User: The target is a spore coat protein U domain-containing protein from Endozoicomonas: MEKVMGFKKVAVAVALSAGLATSGLQAADNPDNPTANSSRGDFEITLRNEVQMKLFQLTDVDLVNTDSGATPGDLTGVTQSCVDSNVARYEVKLESSNAFKLQAGSGPALGEIPYKLTYSQTGATDQIWGVGGQASGVTAGSFAKDGDIGGGACSGALNTKITVDILEADYKDKDVGVYADTVTVVVSAI

The starting design is a 64-residue minibinder: GKYHFKTRARMPGGKIYFFNQIVEADSIDDIDVSELEVDIDNTILTVAELAEIANDVEVTYEEV

Predicted complex (target, then binder):
């Protein structure tokens, strides 16, 4: 037995007719035979060229303090980011699982370490989240695509990147442990 | 394969940088680490050039 496709095609046809009331679709015209030696018809060709955008080349960023001195130093982590698209410009949303604060896996008992995230690109205005910046989930900026869809790697001259900054004062006196946070990067066409 | 390269550099001002990049090559032996590029404060340097100005530089990698 064919699966239930025979029953579903009747229901689908009714639903599509309701959709036609809102979209203004055109059907091919096959006229009656107007003469003995000629016939005429027409048809529509439609291309749906939809927005496409790919973010790739992100890495995890691991920051390590192995300095036992009183002034171990500020920490900066950098990961490259690449956006290929069929549209010229995009905006960025950064979402943090913990409001841009690193936290030990067992919860906030060991304290939390705030950090700054900067999305930057050559020639564009930096966009900042976390310390001194925007809250989790804020969409911001105007950035150019690094290449066309299918181009692949981070080879663009635009030097697109995400930078993590942690101040010495915010981590040096925290208990020994592993502190982490997860950031989701969403890029959207403008 | 794909290789996640991590470069740590301590700069003369005391700031420590941790650079991360994916490098794709047929083999780890095809990658010239000294020629890898990092973006430090919007200036592109090779690892070799970074080593000339940093107090210390360490490069590690893992296959991903």
């Amino acid at each position: 037995m064919e699966k239930v496709m025979g029953f579903k095609k009747v229901a689908v046809a009714v639903a599509l007719s309701a959709g036609l009331a809102t979209s203004g679709l055109q059907a091919a015209d096959n006229p009656d035979n107007p003469t003995a030696n000629s016939s005429r018809g027409d048809f529509e060709i439609t291309l749906r060229n939809e927005v496409q955008m790919k973010l790739f080349q992100l890495t995890d960023v691991d920051l390590v303090n192995t300095d036992s001195g009183a002034t171990p130093g500020d920490l900066t982590g950098v990961t490259q980011s690449c956006v290929d698209s069929n549209v010229a410009r995009y905006e960025v949303k950064l979402e943090s699982s913990n409001a841009f604060k690193l936290q030990a896996g067992s919860g906030p008992a060991l304290g939390e370490i705030p950090y700054k995230l900067t999305y930057s690109q050559t020639g564009a205005t930096d966009q900042i989240w976390g310390v001194g910046g925007q809250a989790s989930g804020v969409t911001a900026g105007s950035f150019a695509k690094d290449g066309d869809i299918g181009g692949g790697a981070c080879s663009g001259a635009l030097n697109t990147k995400i930078t993590v900054d942690i101040l010495e004062a915010d981590y040096k006196d925290k208990d020994v442990g592993v502190y982490a946070d997860t950031v989701t990067v969403v890029v959207s066409a403008i | 394969g794909k290789y996640h390269f991590k470069t740590r550099a301590r700069m003369p001002g005391g700031k420590i940088y941790f650079f991360n990049q994916i490098v794709e090559a047929d083999s780890i032996d095809d990658i010239d680490v000294s020629e890898l590029e990092v973006d430090i404060d919007n200036t592109i340097l090779t690892v070799a050039e970074l080593a000339e100005i940093a107090n210390d530089v360490e490069v590690t990698y893992e296959e991903v």

How does it sit?

Advisor: Its second strand pairs with a target strand, binder Ile16, Phe18 and Asn20 making backbone hydrogen bonds along target Asp74, Thr76 and Val78. On either side, binder Lys6, Arg10 and Asp39 form salt bridges with target Asp62, Asp67 and Lys161. Every structure and outcome here is computed, with nothing measured.

User: Take arginine in place of both His4 and Lys6, and lysine in place of Arg10. His4 rests on target Thr59, and the other two hold those salt bridges. What's your verdict?

Advisor: Unfavourable; predicted binding goes down. The variant has no reliable placement, so contacts can't explain why.

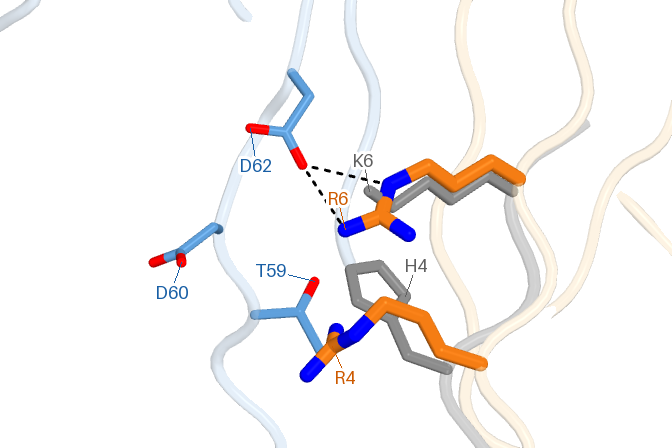
Arginine at binder positions 4 and 6 near target Thr59 and Asp62, with old side chains gray, new ones orange and target residues blue. Only one of the repeated predictions is pictured each time, with dashes for its possible hydrogen bonds; a bond that most other predictions lack is treated as absent in the text.

User: Next, asparagine in place of Lys15 and lysine in place of Ile16. Lys15 reaches target Asp74, Thr76 and Asp165; Ile16 lies against target Leu75. Should I worry?

Advisor: No, predicted binding improves greatly, making this the current lead. Asn15 hydrogen-bonds to the target's Asp74 backbone. Lys16 keeps the strand pairing and Leu75 contact, bonds to the target's Pro72 backbone, and takes over the Asp67 salt bridge from binder Arg10. Lysine plausibly fits because its hydrocarbon stem covers the leucine while its charged tip reaches the acid.

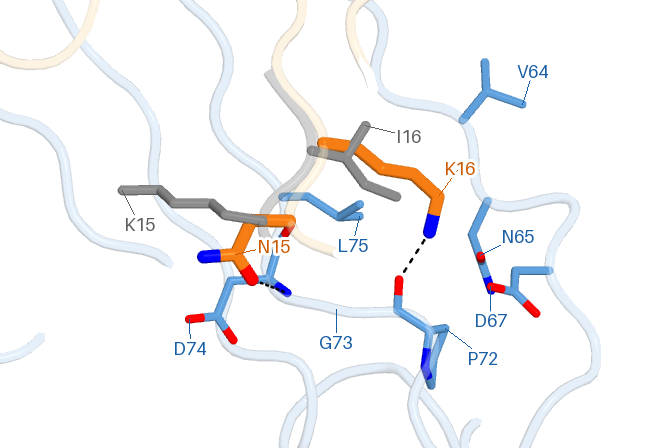
Binder Asn15 and Lys16 near target Asp67, Pro72, Asp74 and Leu75.

User: What's the net effect of threonine in place of Gly14, arginine in place of Phe18 and isoleucine in place of Phe19? Gly14 grazes target Pro72 and Gly73, Phe18 covers Leu63 and Val64, and Phe19 meets Val78.

Advisor: A large predicted loss, with no dependable pose. Putting a charge against hydrophobic Leu63 and Val64 is one possible cause.

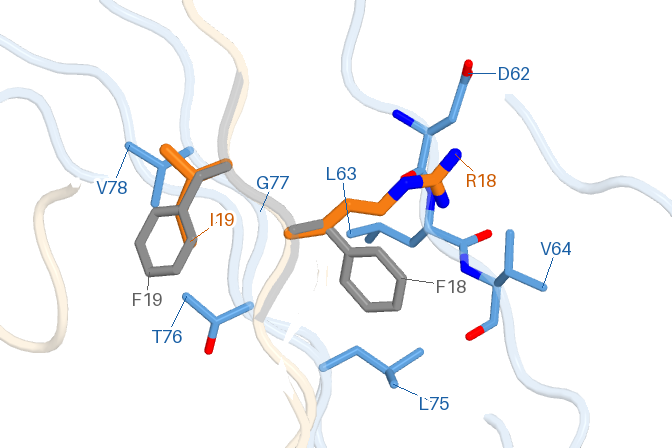
Binder Arg18 and Ile19, overlaid on the earlier pose, near target Leu63, Val64 and Val78.

User: Would serine in place of Gly13 and lysine in place of Asn15 improve things? Gly13 has no steady partner, and Asn15 bonds to target Asp74.

Advisor: No, it's predicted to be a lateral change, so the current lead stays. Ser13 finds no partner, while Lys15 touches Asp74 and hydrogen-bonds to target Thr76. Since restoring this lysine seems to cost little, Lys16 probably drove the earlier gain.

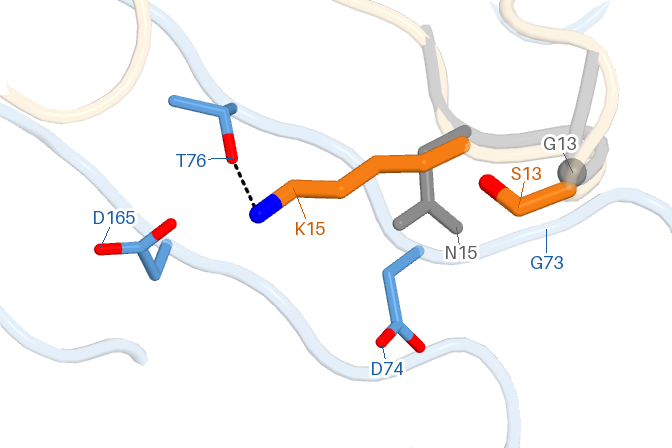
Binder Ser13 and Lys15, with target Asp74, Thr76 and Asp165.

User: How do you rate threonine in place of Tyr17 and leucine in place of Asn20? Tyr17 lies on target Thr76; Asn20 touches Thr59, and its side chain bonds to the Val78 backbone.

Advisor: Very unfavourable; predicted binding drops sharply and the pose becomes uncertain. Threonine offers less surface than a ring, and leucine's side chain cannot hydrogen-bond, so either could matter.

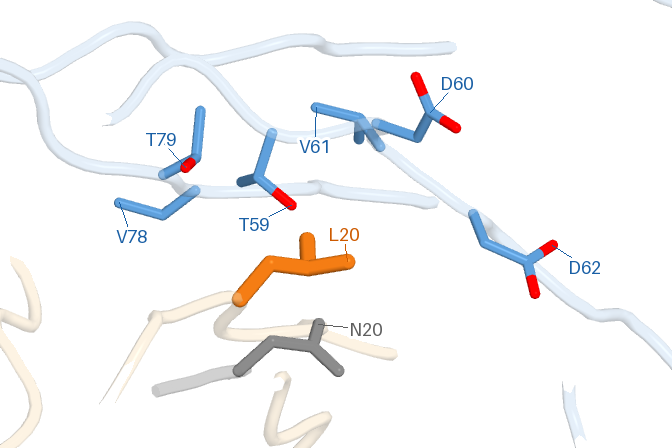
Binder Leu20 near target Thr59, Val61 and Val78.

User: Could alanine in place of Gly14 and glutamine in place of Asn20 hurt? The originals skim target Pro72 and bond to Val78, respectively.

Advisor: Yes, binding is predicted to worsen. Ala14 only brushes the target loop. Gln20 touches target Thr59, Val61 and Thr79 but loses the side-chain bond to Val78, perhaps because the extra carbon pushes its amide too far.

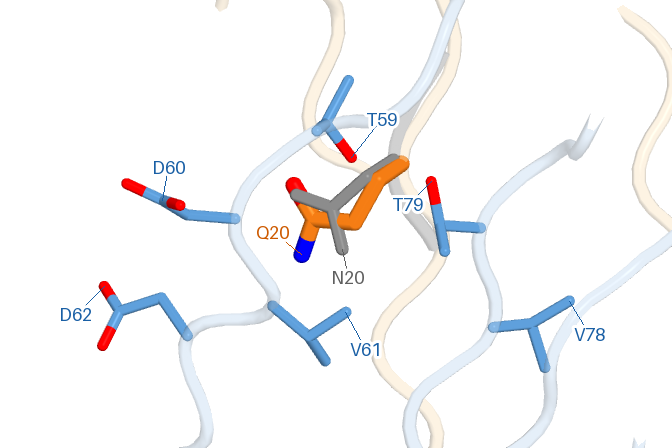
Binder Gln20 near target Thr59, Val61, Val78 and Thr79.

User: What results from glycine in place of Asn15, isoleucine in place of Lys16 and phenylalanine in place of Ile22? The originals engage target Asp74, Asp67, and Gln57 with Thr59, in that order.

Advisor: A large net loss in predicted binding. Phe22 keeps the same partners, but Gly15 loses the Asp74 hydrogen bond, and Ile16 loses the bonds to Asp67 and Pro72. Those missing polar links are the likely cost.

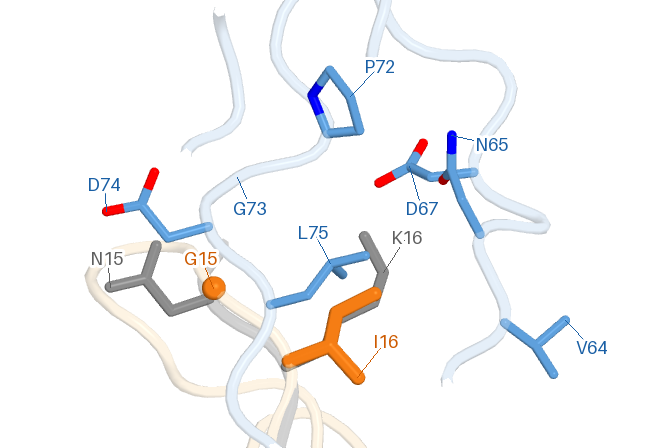
Binder Gly15 and Ile16 near target Asp67, Pro72 and Asp74.

User: Would we gain from glutamine in place of Lys6, asparagine in place of Gly14 and phenylalanine in place of Tyr17? Lys6 pairs with target Asp62, Gly14 skims Pro72 and Gly73, and Tyr17 covers Thr76.

Advisor: Yes, a predicted improvement, and it becomes the current lead. Gln6 trades the salt bridge for a bond to the Asp62 backbone, and Phe17 still covers Thr76. Asn14 hydrogen-bonds to target Asp67 and the Thr71 and Pro72 backbone. That grip on the loop may help, though no edit is isolated.

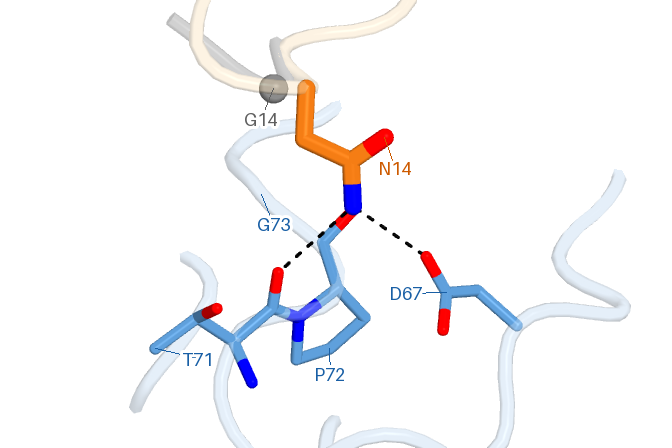
Binder Asn14 near target Asp67, Thr71 and Pro72.

User: What's your verdict on serine in place of Gly13 and lysine in place of Glu37? Gly13 has no regular contact, and Glu37 just brushes target Leu158.

Advisor: Favourable; predicted binding goes up, and both edits join the current lead. The contacts don't explain it: Ser13 stays free, Lys37 only brushes Leu158, and binder Gln6 loses its bond to target Asp62.

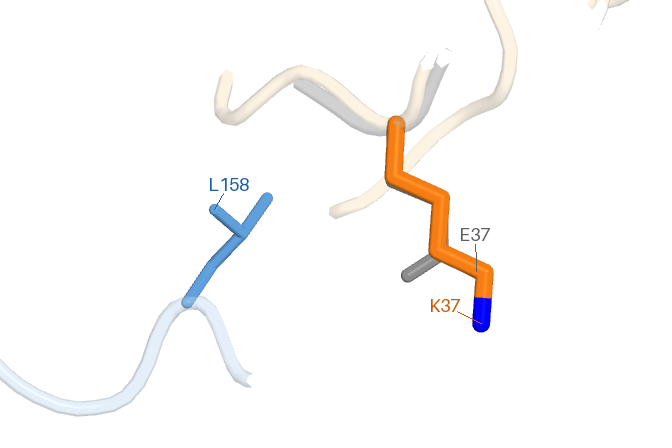
Binder Lys37 near target Leu158.

User: Should I worry about threonine in place of Asn15, arginine in place of Phe17 and proline in place of Phe18? The originals meet target Asp74, Thr76, and Leu63 with Val64.

Advisor: Yes, binding is predicted to worsen greatly, and no trustworthy pose emerges. Proline lacks the backbone NH that strand pairing uses, making it a natural suspect.

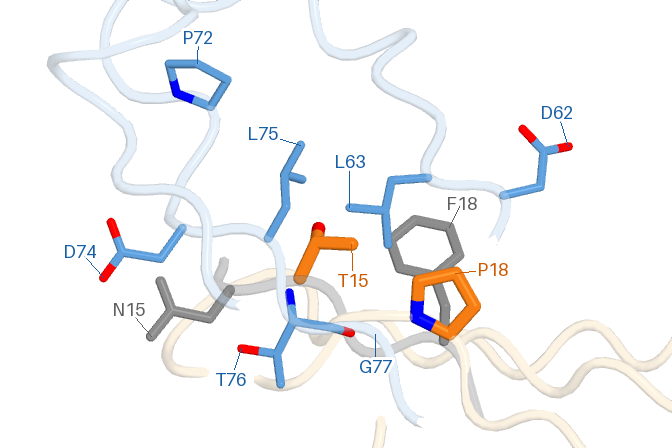
Binder Thr15 and Pro18, overlaid on the earlier pose, near target Leu63, Asp74 and Thr76.

User: What's the net effect of methionine in place of Lys16 and alanine in place of Val38? Lys16 bonds to target Asp67 and Pro72; Val38 grazes Leu158.

Advisor: A large predicted loss. Met16 keeps the strand pairing and Leu75 contact but drops both side-chain bonds, and binder Asn14 also releases Asp67. Ala38 loses touch with Leu158, as do binder Phe19 and Ile44. Both patches seem to loosen.

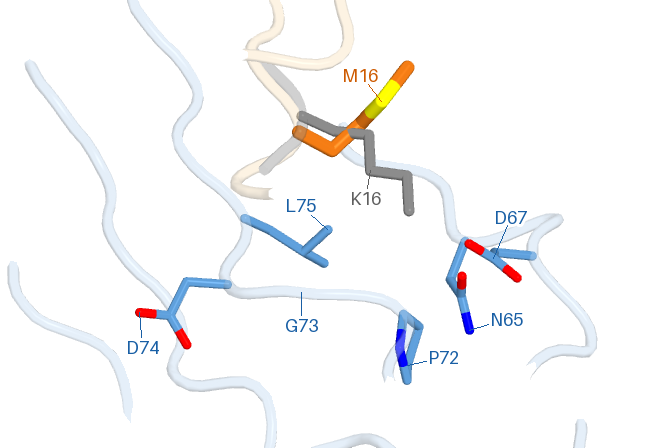
Binder Met16 near target Asp67, Pro72 and Leu75.

User: Would glycine in place of Asn14, valine in place of Phe19 and aspartate in place of Asn20 help? Asn14 bonds to target Asp67 and Thr71, Phe19 now spans Val78, Gln80 and Leu158, and Asn20 bonds to Val78.

Advisor: No, a major predicted setback. Gly14 loses its hydrogen bonds, and the smaller Val19 scarcely reaches Val78. Asp20 loses the side-chain bond, probably because it cannot donate a hydrogen as asparagine does. A new salt bridge from binder Arg8 to target Asp62 doesn't compensate.

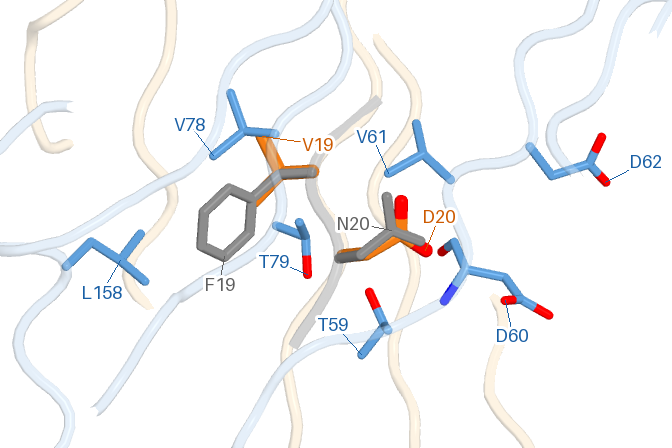
Binder Val19 and Asp20 near target Thr59, Val78 and Leu158.

User: How do you rate tyrosine in place of Asn15, arginine in place of Lys37 and asparagine in place of Asp39? Asn15 bonds to target Asp74, Lys37 grazes Leu158, and Asp39 pairs with Lys161.

Advisor: Very unfavourable; predicted binding falls steeply. Tyr15 lies on target Asp74 and Thr76 without a hydrogen bond. Arg37 and Asn39 bond to the target backbone at Gly156 and Leu158, but the Lys161 salt bridge disappears. The lost links may outweigh the new ones.

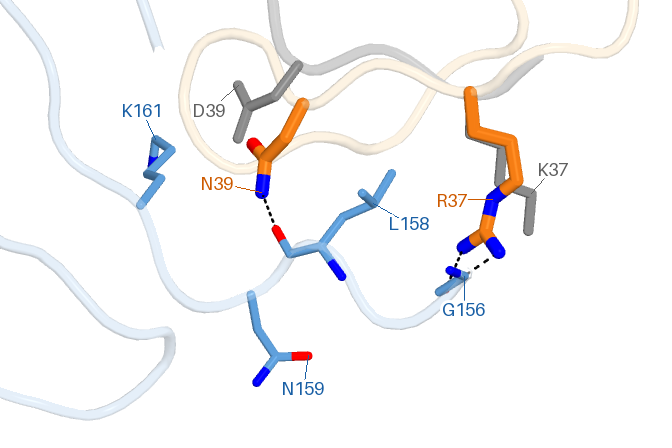
Binder Arg37 and Asn39 near target Gly156, Leu158 and Lys161.

User: Is there a risk with lysine in place of both His4 and Asn15, and tyrosine in place of Phe17? The originals touch target Thr59, Asp74 and Thr76.

Advisor: Yes, binding is predicted to weaken. Lys4 adds a salt bridge to target Asp62, Lys15 bonds to Thr76, and Tyr17 stays on Thr76. Binder Phe19 slips off target Leu158, but the contacts give no clear explanation.

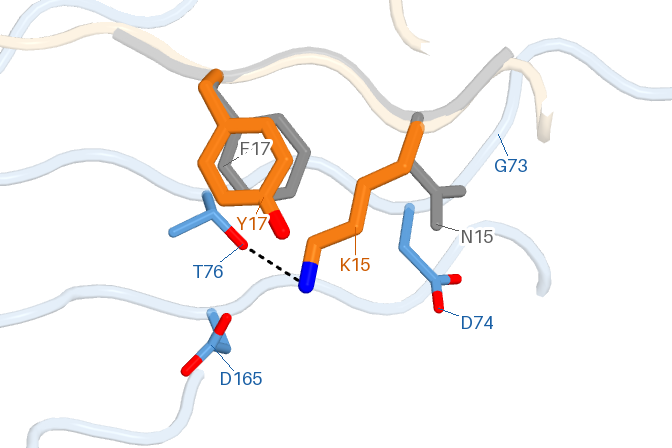
Binder Lys15 and Tyr17 near target Asp74 and Thr76.

User: What comes of tyrosine in place of Phe17, which covers target Thr76, and leucine in place of Asn20, which touches Thr59 and bonds to Val78?

Advisor: A net loss in predicted binding. Tyr17 keeps its contact. Leu20 retains the strand pairing but shifts to target Val61, and Phe19 again leaves Leu158. Like glutamine and aspartate, leucine lacks the side-chain bond to Val78, suggesting that bond matters.

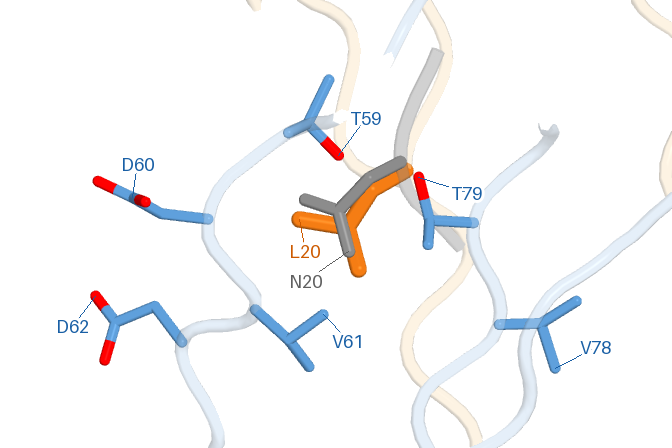
Binder Leu20 near target Thr59, Val61 and Val78.

User: Would isoleucine in place of both Phe19 and Val38, with methionine in place of Ile22, be an upgrade? Phe19 spans target Val78, Gln80 and Leu158, Val38 grazes Leu158, and Ile22 touches Thr59.

Advisor: No, a large predicted setback. Met22 adds target Gln57 and Ile38 still grazes Leu158, but Ile19 reaches only Val78. Losing the ring's broad coverage is the likeliest cause.

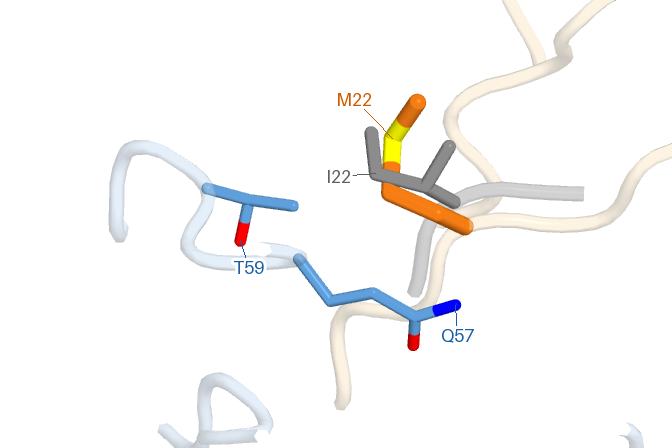
Binder Met22 near target Gln57 and Thr59.

User: So which design is best, and what does this target want?

Advisor: The best carries Gln6, Ser13, Asn14, Asn15, Lys16, Phe17 and Lys37, and is predicted to bind far better than the start, with a confidently modelled interface: GKYHFQTRARMPSNNKFFFNQIVEADSIDDIDVSELKVDIDNTILTVAELAEIANDVEVTYEEV

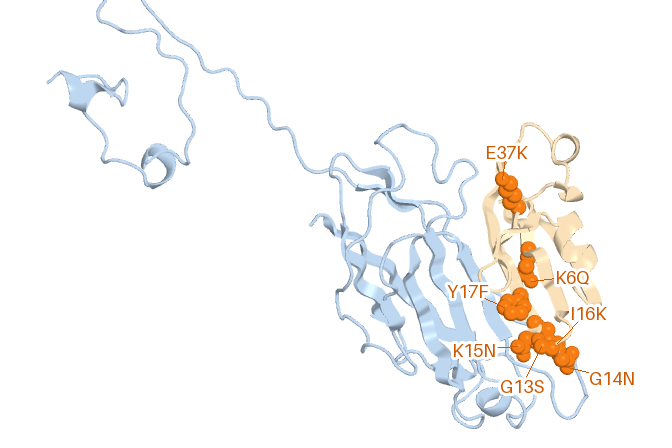
The whole final complex, target pale blue and binder pale orange, with side chains that differ from the start as orange spheres.

The predictions favor a binder strand paired along target Asp74 to Val78, with hydrogen-bond donors at both ends. At one end, binder Lys16 and Asn14 hold target Asp67 and the neighbouring loop backbone, while position 15 accepts asparagine or possibly lysine. At the other, binder Asn20 bonds to the target's Val78 backbone.

Between them, the predictions favor aromatic rings: binder Phe17 on target Thr76, Phe18 on Leu63 and Val64, and Phe19 across Val78, Gln80 and Leu158. Off the strand, they favor an acid at binder position 39 facing target Lys161, whereas a salt bridge to target Asp62 looks dispensable.

Because the edits came in groups, these preferences are inferences. The predictions argue against an uncharged side chain at binder position 16, proline or arginine at 18, a smaller branched residue at 19, and replacing Asn20 with anything that loses its side-chain hydrogen bond.